# Editing a minibinder against an HPt domain

The target is an HPt domain-containing protein from Myxococcota, possibly just one domain of it: MSTTEESLFAQRAAAGALPYADLLAGRMAEIATALRDGRDQAALAALGDSTDDLEHFLRFLILIQDSVGERSPDQSLAVRDYHEHILGILEGLQPALGHADLVEVADTLEDDLAPSLRSYRDLDAAVQSALSPP

The starting design is a 73-residue minibinder: KKKSKNLSKKKKKLESLLDYFENGDFNWKNLFDDDDDDEDEDDRDKKSKKIIEIVLEKLMQTLKFLKDARKRL

The two are predicted to dock like this:
């Protein structure tokens, strides 16, 4: 019974995260565009503020991985792989920022992070299926 | 590794994140509505380097937290 209640909340959270992932992807693309336009201070400040938003999304993935694993080990692995993929992109931002390579930062945000966040829609479809009652 | 059997705590965490996703007040600043044309190139560069250091610190803290949380899975 508690597991069923957790699954219902996980399904609601997964559905709610879809628009959020899309908004966040759009924000990463906006920051990249601002960097390319030479608006470095505003873009970098926004990137720094976005770390909280990215953290919330990645924490959500950790909780969903656990909930999905009860129903579907394959989908749990898919969530884990997706989480590791996003985490790897964020790790790549460290050296780019450390070298003040803002072109590389913009490329990473626009070409890697934003598309990866947008691909959450595919993972969400799998998560919804895995958490739904048969 | 010890997973909590306290489903009330996990439910509360999921509710908090759902509230953040659905009802969060995303006060994202407009990146393209500015007319700050009074800065020297040197001043702009110095301010950008300061902000980079702050972004790096925030990113490193976030990555450490997430890596620690993942290890507990």
């Amino acid at each position: 019974m508690s597991t069923t209640e957790e699954s219902l909340f996980a399904q609601r959270a997964a559905a709610g995260a879809l628009p959020y992932a899309d908004l966040l992807a759009g924000r990463m693309a906006e920051i990249a565009t601002a960097l390319r336009d030479g608006r470095d201070q505003a873009a970098l400040a926004a990137l720094g503020d976005s770390t909280d938003d990215l953290e919330h999304f990645l924490r959500f993935l950790i909780l969903i991985q656990d909930s999905v694993g009860e129903r579907s080990p394959d989908q749990s692995l898919a969530v884990r792989d997706y989480h590791e993929h996003i985490l790897g992109i964020l790790e790549g931002l460290q050296p780019a920022l450390g070298h003040a390579d803002l072109v590389e930062v913009a490329d990473t945000l626009e070409d890697d992070l934003a598309p990866s966040l947008r691909s959450y829609r595919d993972l969400d479809a799998a998560v919804q299926s895995a958490l739904s009652p048969p | 590794k010890k997973k909590s059997k306290n489903l009330s705590k996990k439910k509360k965490k999921l509710e908090s994140l759902l509230d953040y996703f659905e009802n969060g007040d995303f006060n994202w600043k407009n990146l393209f509505d500015d007319d700050d044309d009074d800065e020297d190139e040197d001043d702009r560069d110095k301010k950008s380097k300061k902000i980079i250091e702050i972004v790096l610190e925030k990113l490193m803290q976030t990555l450490k937290f997430l890596k620690d949380a993942r290890k507990r899975l």

The site is mostly helical. The binder's first helix lies along target Phe9, Phe60 and Leu63, a loop reaches target Leu24 and Arg27, and the second helix runs from target Leu44 and Leu97 toward Glu84.

All structures and outcomes here come from computation, not experiment. Each mutant is compared with the parent sequence, the best design so far. Edits always refer to binder residues.

## 1. Leu7Val, Phe21Ala, Arg44Gln, Leu59Phe

This mutant ranks far worse, with no reliable pose. Binder Phe21 normally sits among target Tyr20, Phe57 and Phe60, a space alanine could hardly fill. But binder Arg44 also gives up the charge that pairs with target Asp40, and two leucines change shape, so the cause is unresolved.

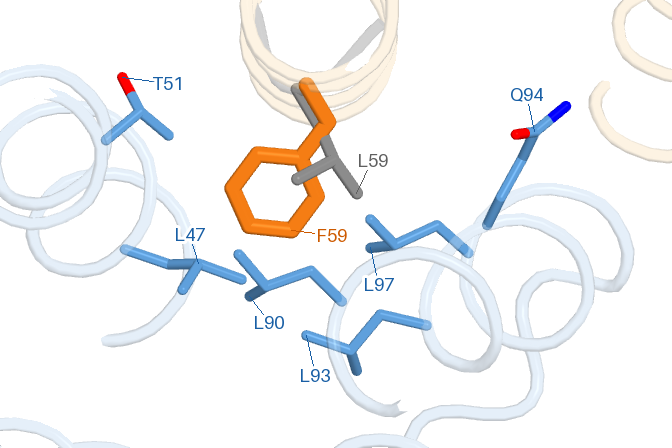
Leu59Phe near target Leu90, Leu93 and Gln94, with the old side chain gray, the new one orange and target residues blue. Here and below, any dashes link polar atoms that lie close in one sampled model; the text counts only contacts that most of the models share.

## 2. Lys13Arg, Leu18Met, Lys29Glu, Leu56Ala

Predicted affinity is much lower, and the binder cannot be placed with confidence. Leu56Ala shortens a side chain resting on target Gln94 and Leu97, while Lys29Glu reverses a charge in the loop. The other edits are chemically milder, but none is tested alone here.

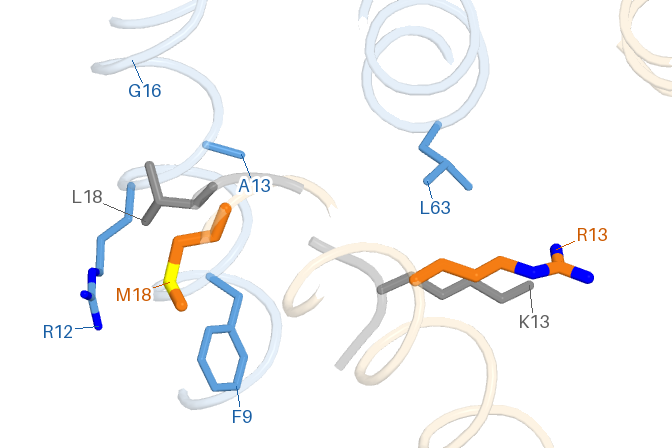
Leu18Met and Lys13Arg near target Arg12, Ala13 and Leu63.

## 3. Phe26Leu

The ranking hardly moves, and the parent sequence stays. Leucine keeps phenylalanine's contact with target Tyr20 and adds target Leu23, suggesting that this loop position does not need an aromatic ring.

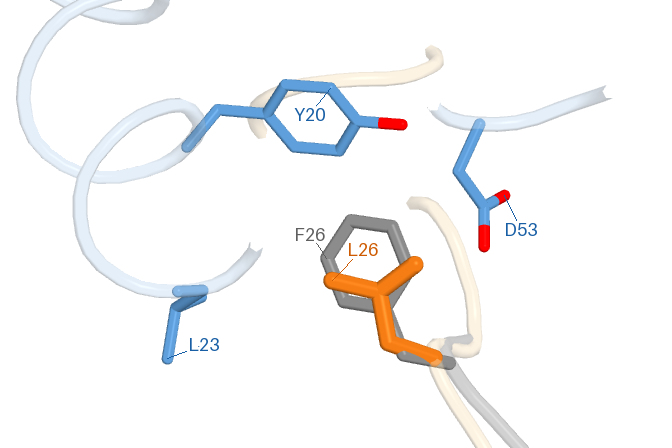
Phe26Leu beside target Tyr20 and Leu23.

## 4. Val55Ala

This single edit is computed to be strongly unfavorable, leaving no trustworthy pose. In the second helix, valine nestles against target Leu44, Leu47, Gly48 and Leu97. Removing its methyl groups probably leaves a hole in a hydrophobic patch that anchors the helix.

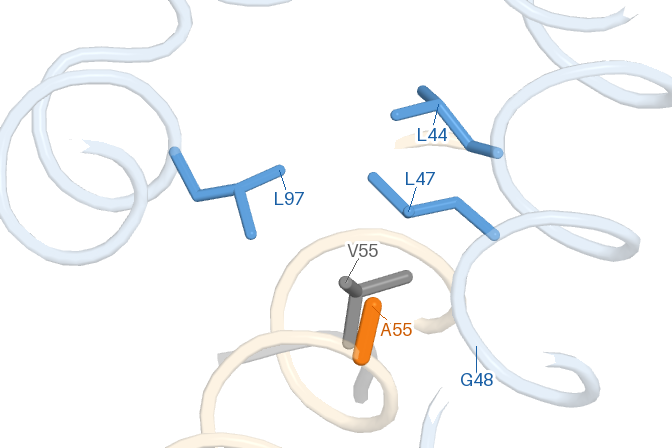
Val55Ala among target Leu44, Leu47, Gly48 and Leu97.

## 5. Leu18Gln, Tyr20Arg, Phe26Leu, Trp28Lys

Predicted affinity is about the same, so nothing carries forward. Binder Lys28 only grazes target Arg27, abandoning tryptophan's packing and its hydrogen bond to target Asp53. However, binder Leu26 spreads onto target Leu23, Leu24 and Arg27, and binder Arg20 forms salt bridges with target Asp52 and Asp53. These gains may offset the loss. Binder Gln18 keeps leucine's neighbors.

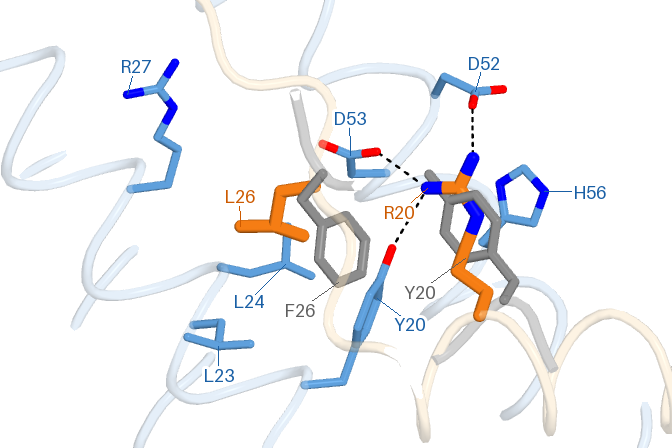
Tyr20Arg and Phe26Leu near target Tyr20, Leu24, Asp52 and Asp53.

## 6. Lys11Ile, Leu14Phe, Lys58Arg

The modelled interaction gets much stronger, and this mutant becomes the parent sequence. In the first helix, Phe14 keeps leucine's contacts with target Ala10 and Leu63 and adds Phe9, Ala13 and Ile64, plausibly filling that nonpolar surface better. Binder Ile11 extends from target Phe9 to Glu5 and Glu6. In the second helix, Arg58 retains the salt bridge to target Asp49 and adds a hydrogen bond to the target's Gly48 backbone. Any of these could contribute.

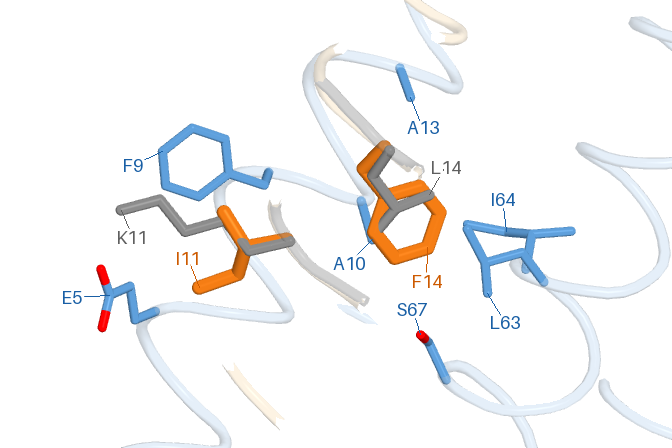
Leu14Phe and Lys11Ile against target Glu5, Phe9, Leu63 and Ile64.

## 7. Ile51Val

The mutant ranks worse. Valine, one carbon shorter, still touches target Leu44 but no longer reaches target Gln41. The second helix seems to benefit from isoleucine's extra length.

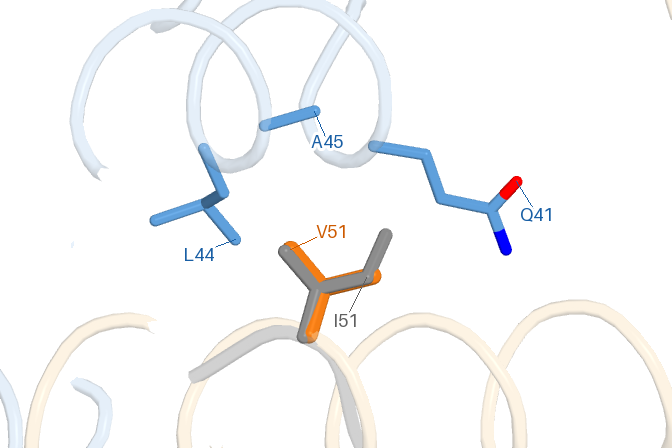
Ile51Val beside target Gln41 and Leu44.

## 8. Leu56Ala

Predicted affinity is lower. Alanine keeps contact with target Leu97 but loses target Gln94, probably leaving this surface less well covered. The drop is smaller than in mutant 2, which had further edits and a different parent sequence.

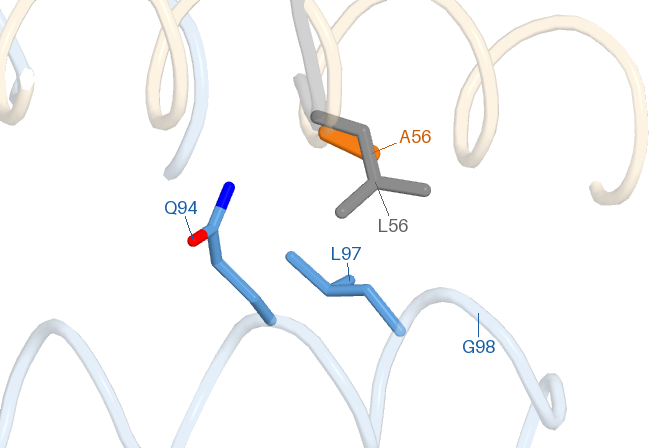
Leu56Ala facing target Gln94 and Leu97.

## 9. Phe32Tyr, Leu56Tyr, Leu59Phe, Leu63Phe

Together these are computed to be highly unfavorable, and no dependable pose emerges. The three binder leucines line the target stretch from Leu90 to Leu97, so replacing them all with rings may crowd it. The loop's new hydroxyl, at a position touching target Ala34, is another possible cause.

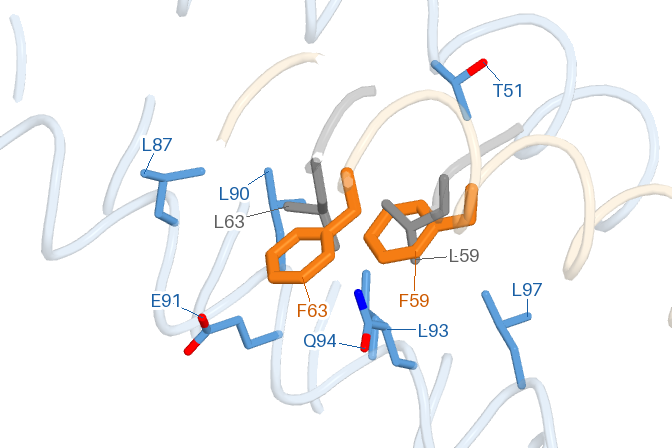
Leu59Phe and Leu63Phe along target Leu90, Leu93 and Gln94.

## 10. Lys13Met, Tyr20His, Arg58Asn

The modelled interaction gets far weaker. Binder Met13 still touches target Leu63, and binder His20 still hydrogen bonds to target Asp53. The clearest loss is at binder position 58, where short, neutral asparagine gives up the links to target Asp49 and Gly48. That makes it a suspect, though the edits are not separated.

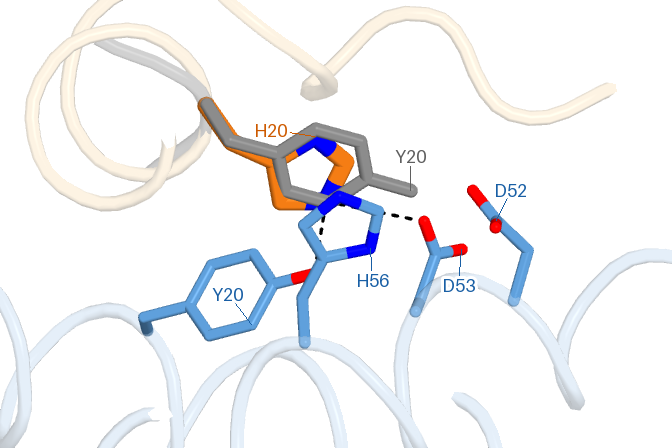
Tyr20His near target Tyr20, Asp53 and His56.

## 11. Tyr20Phe, Arg58Lys, Leu73Ala

This combination ranks worse. Binder Phe20 packs as tyrosine does but has no hydroxyl for target Asp53. Binder Lys58 keeps the salt bridge to target Asp49 without the Gly48 hydrogen bond, and binder Ala73 largely withdraws from target Ile62 and Asp66. Small losses may be adding up.

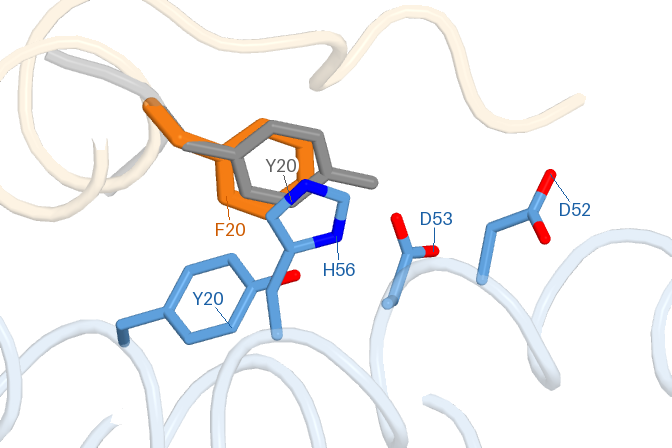
Tyr20Phe near target Tyr20, Asp53 and His56.

## 12. Lys10Ala, Phe21Tyr, Phe65Pro

Predicted affinity is far lower, with no credible placement. Binder Lys10 can no longer pair with target Glu6 and Asp66, position 21 brings a hydroxyl into largely nonpolar surroundings, and proline may disrupt the second helix where it meets target Glu55 and Arg59. Each is a plausible cause.

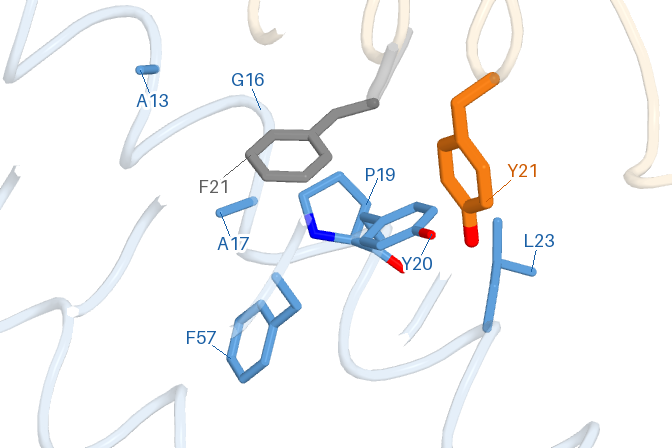
Phe21Tyr near target Gly16, Tyr20 and Phe57, with the mutant laid onto the earlier design's pose.

## 13. Leu18Ala

The edit is computed to be favorable and joins the parent sequence. Alanine still touches target Arg12 and Ala13, while binder Asp19 and Glu22 gain salt bridges to that arginine. The smaller side chain may give target Arg12 room to reach these acids.

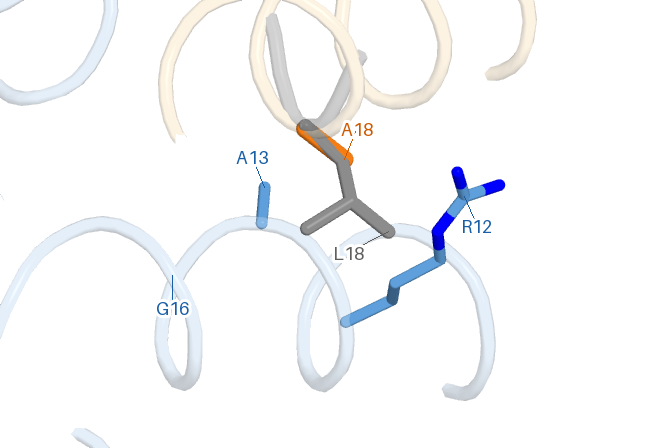
Leu18Ala opposite target Arg12, Ala13 and Gly16.

## 14. Ile11Glu

Predicted affinity is essentially unchanged, and isoleucine stays. Glutamate keeps the packing on target Glu5, Glu6 and Phe9. It brings like charge near target Glu5 but hydrogen bonds to the target's Glu6 backbone, and the effects may cancel. This position apparently need not be hydrophobic.

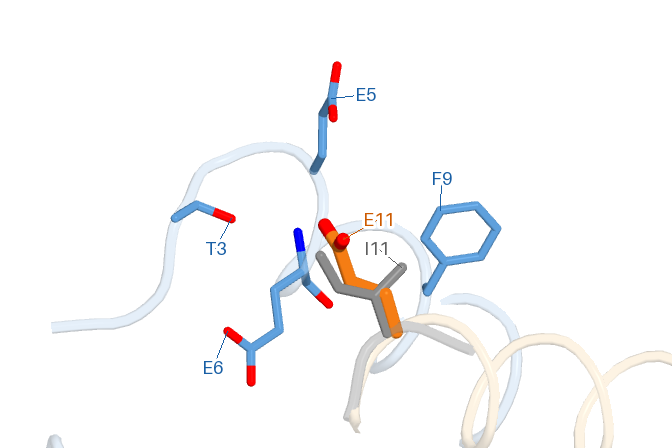
Ile11Glu near target Glu5, Glu6 and Phe9.

## 15. Trp28Lys

Made alone, this edit ranks worse. Tryptophan covers target Tyr20, Leu23, Leu24 and Arg27 and hydrogen bonds to Asp53, whereas lysine finds no lasting contact. Binder Phe26 picks up some of that surface, apparently not enough. The accompanying edits in mutant 5 may have masked this cost.

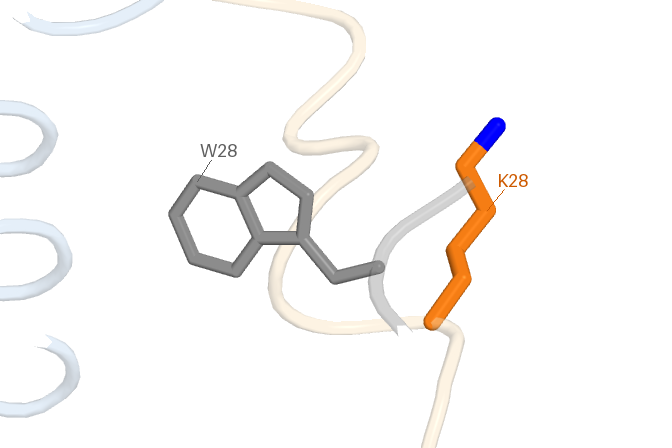
Trp28Lys, with the old binder laid onto the new pose and no target residue close enough to draw.

## 16. Trp28Tyr

The modelled interaction gets weaker. Tyrosine preserves the hydrogen bond to target Asp53, but shifts toward target Ala46 and Asp49 and leaves Tyr20, Leu23 and Leu24. Tryptophan's broad hydrophobic face therefore seems to matter beyond its hydrogen bond.

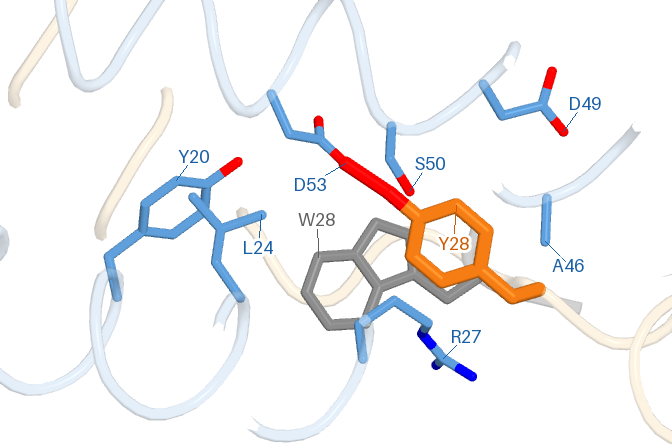
Trp28Tyr near target Leu24, Arg27, Asp49 and Asp53.

## 17. Leu56Tyr

The mutant ranks about level with the parent sequence, which is retained. Tyrosine keeps target Gln94 and Leu97 and adds Gly98. With the alanine result, this suggests that the position needs bulk but accepts different shapes. This edit alone is unlikely to explain mutant 9.

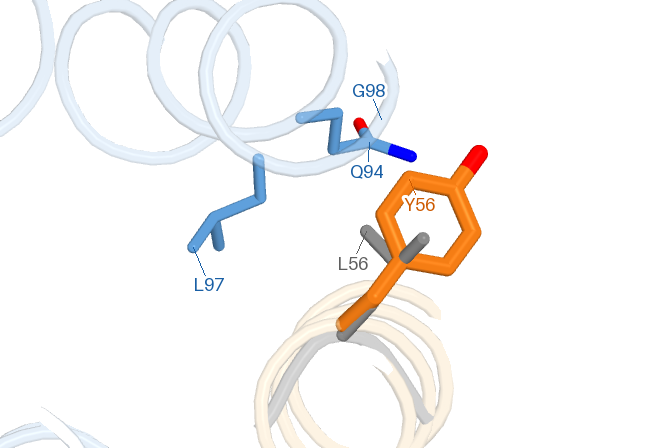
Leu56Tyr against target Gln94, Leu97 and Gly98.

## 18. Asp19Thr, Phe26Leu, Ile52Ala, Thr62Ser

Predicted affinity is higher, and all four edits are kept. The contacts offer little explanation. Binder Thr19 loses the salt bridge to target Arg12, and binder Ala52 only brushes target Leu44 and Leu97. Binder Ser62 preserves the hydrogen bond to target Glu55, while position 26 has no stable contact before or after. Binder Leu59 newly touches target Leu90, perhaps reflecting a subtle resettling.

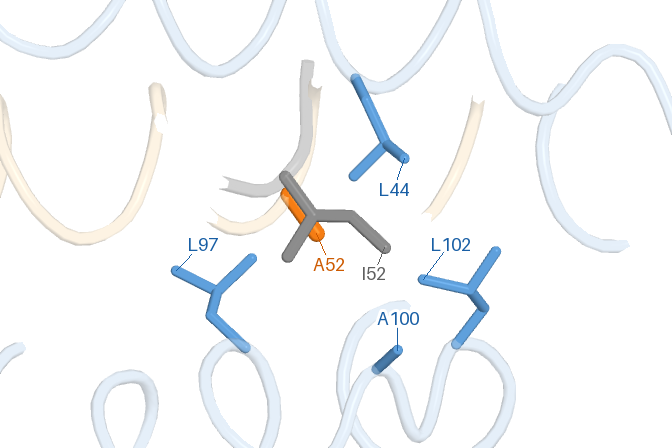
Ile52Ala near target Leu44, Leu97 and Ala100.

## What this target wants from a binder

The best design is mutant 18, which also carries the edits of mutants 6 and 13. It ranks far better than the start and has a confidently predicted interface: KKKSKNLSKKIKKFESLATYFENGDLNWKNLFDDDDDDEDEDDRDKKSKKIAEIVLERLMQSLKFLKDARKRL

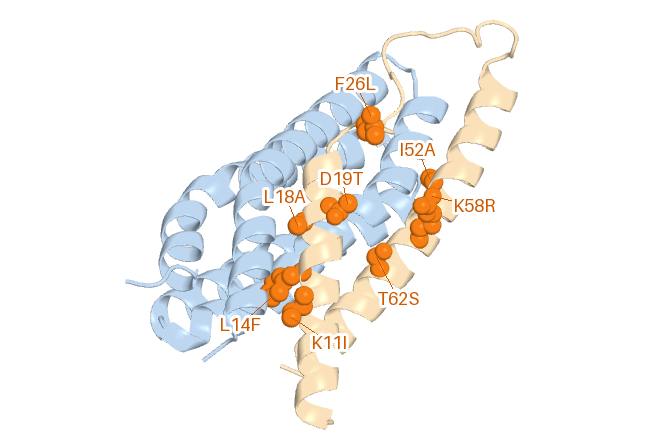
The final complex, with the target pale blue, the binder pale orange and side chains that differ from the start as orange spheres.

The predictions favor well-fitted hydrophobic side chains. Single edits give the clearest support to binder Val55 against target Leu44, Leu47 and Leu97, Ile51 beside it, a bulky residue at 56, and Trp28 over target Leu23 and Leu24. Binder position 18 does better with alanine than leucine, while 11 and 26 tolerate substitution.

Contacts and combined edits also point, less firmly, to phenylalanines at binder positions 14 and 21, Arg58 near target Asp49 and Gly48, Lys10 near target Glu6 and Asp66, and a hydrogen bond donor at binder position 20 for target Asp53.

The predictions argue against shrinking binder positions 28, 51, 55 or 56. Crowding the second helix with rings or adding proline to it also looks risky, though both were tried only alongside other edits.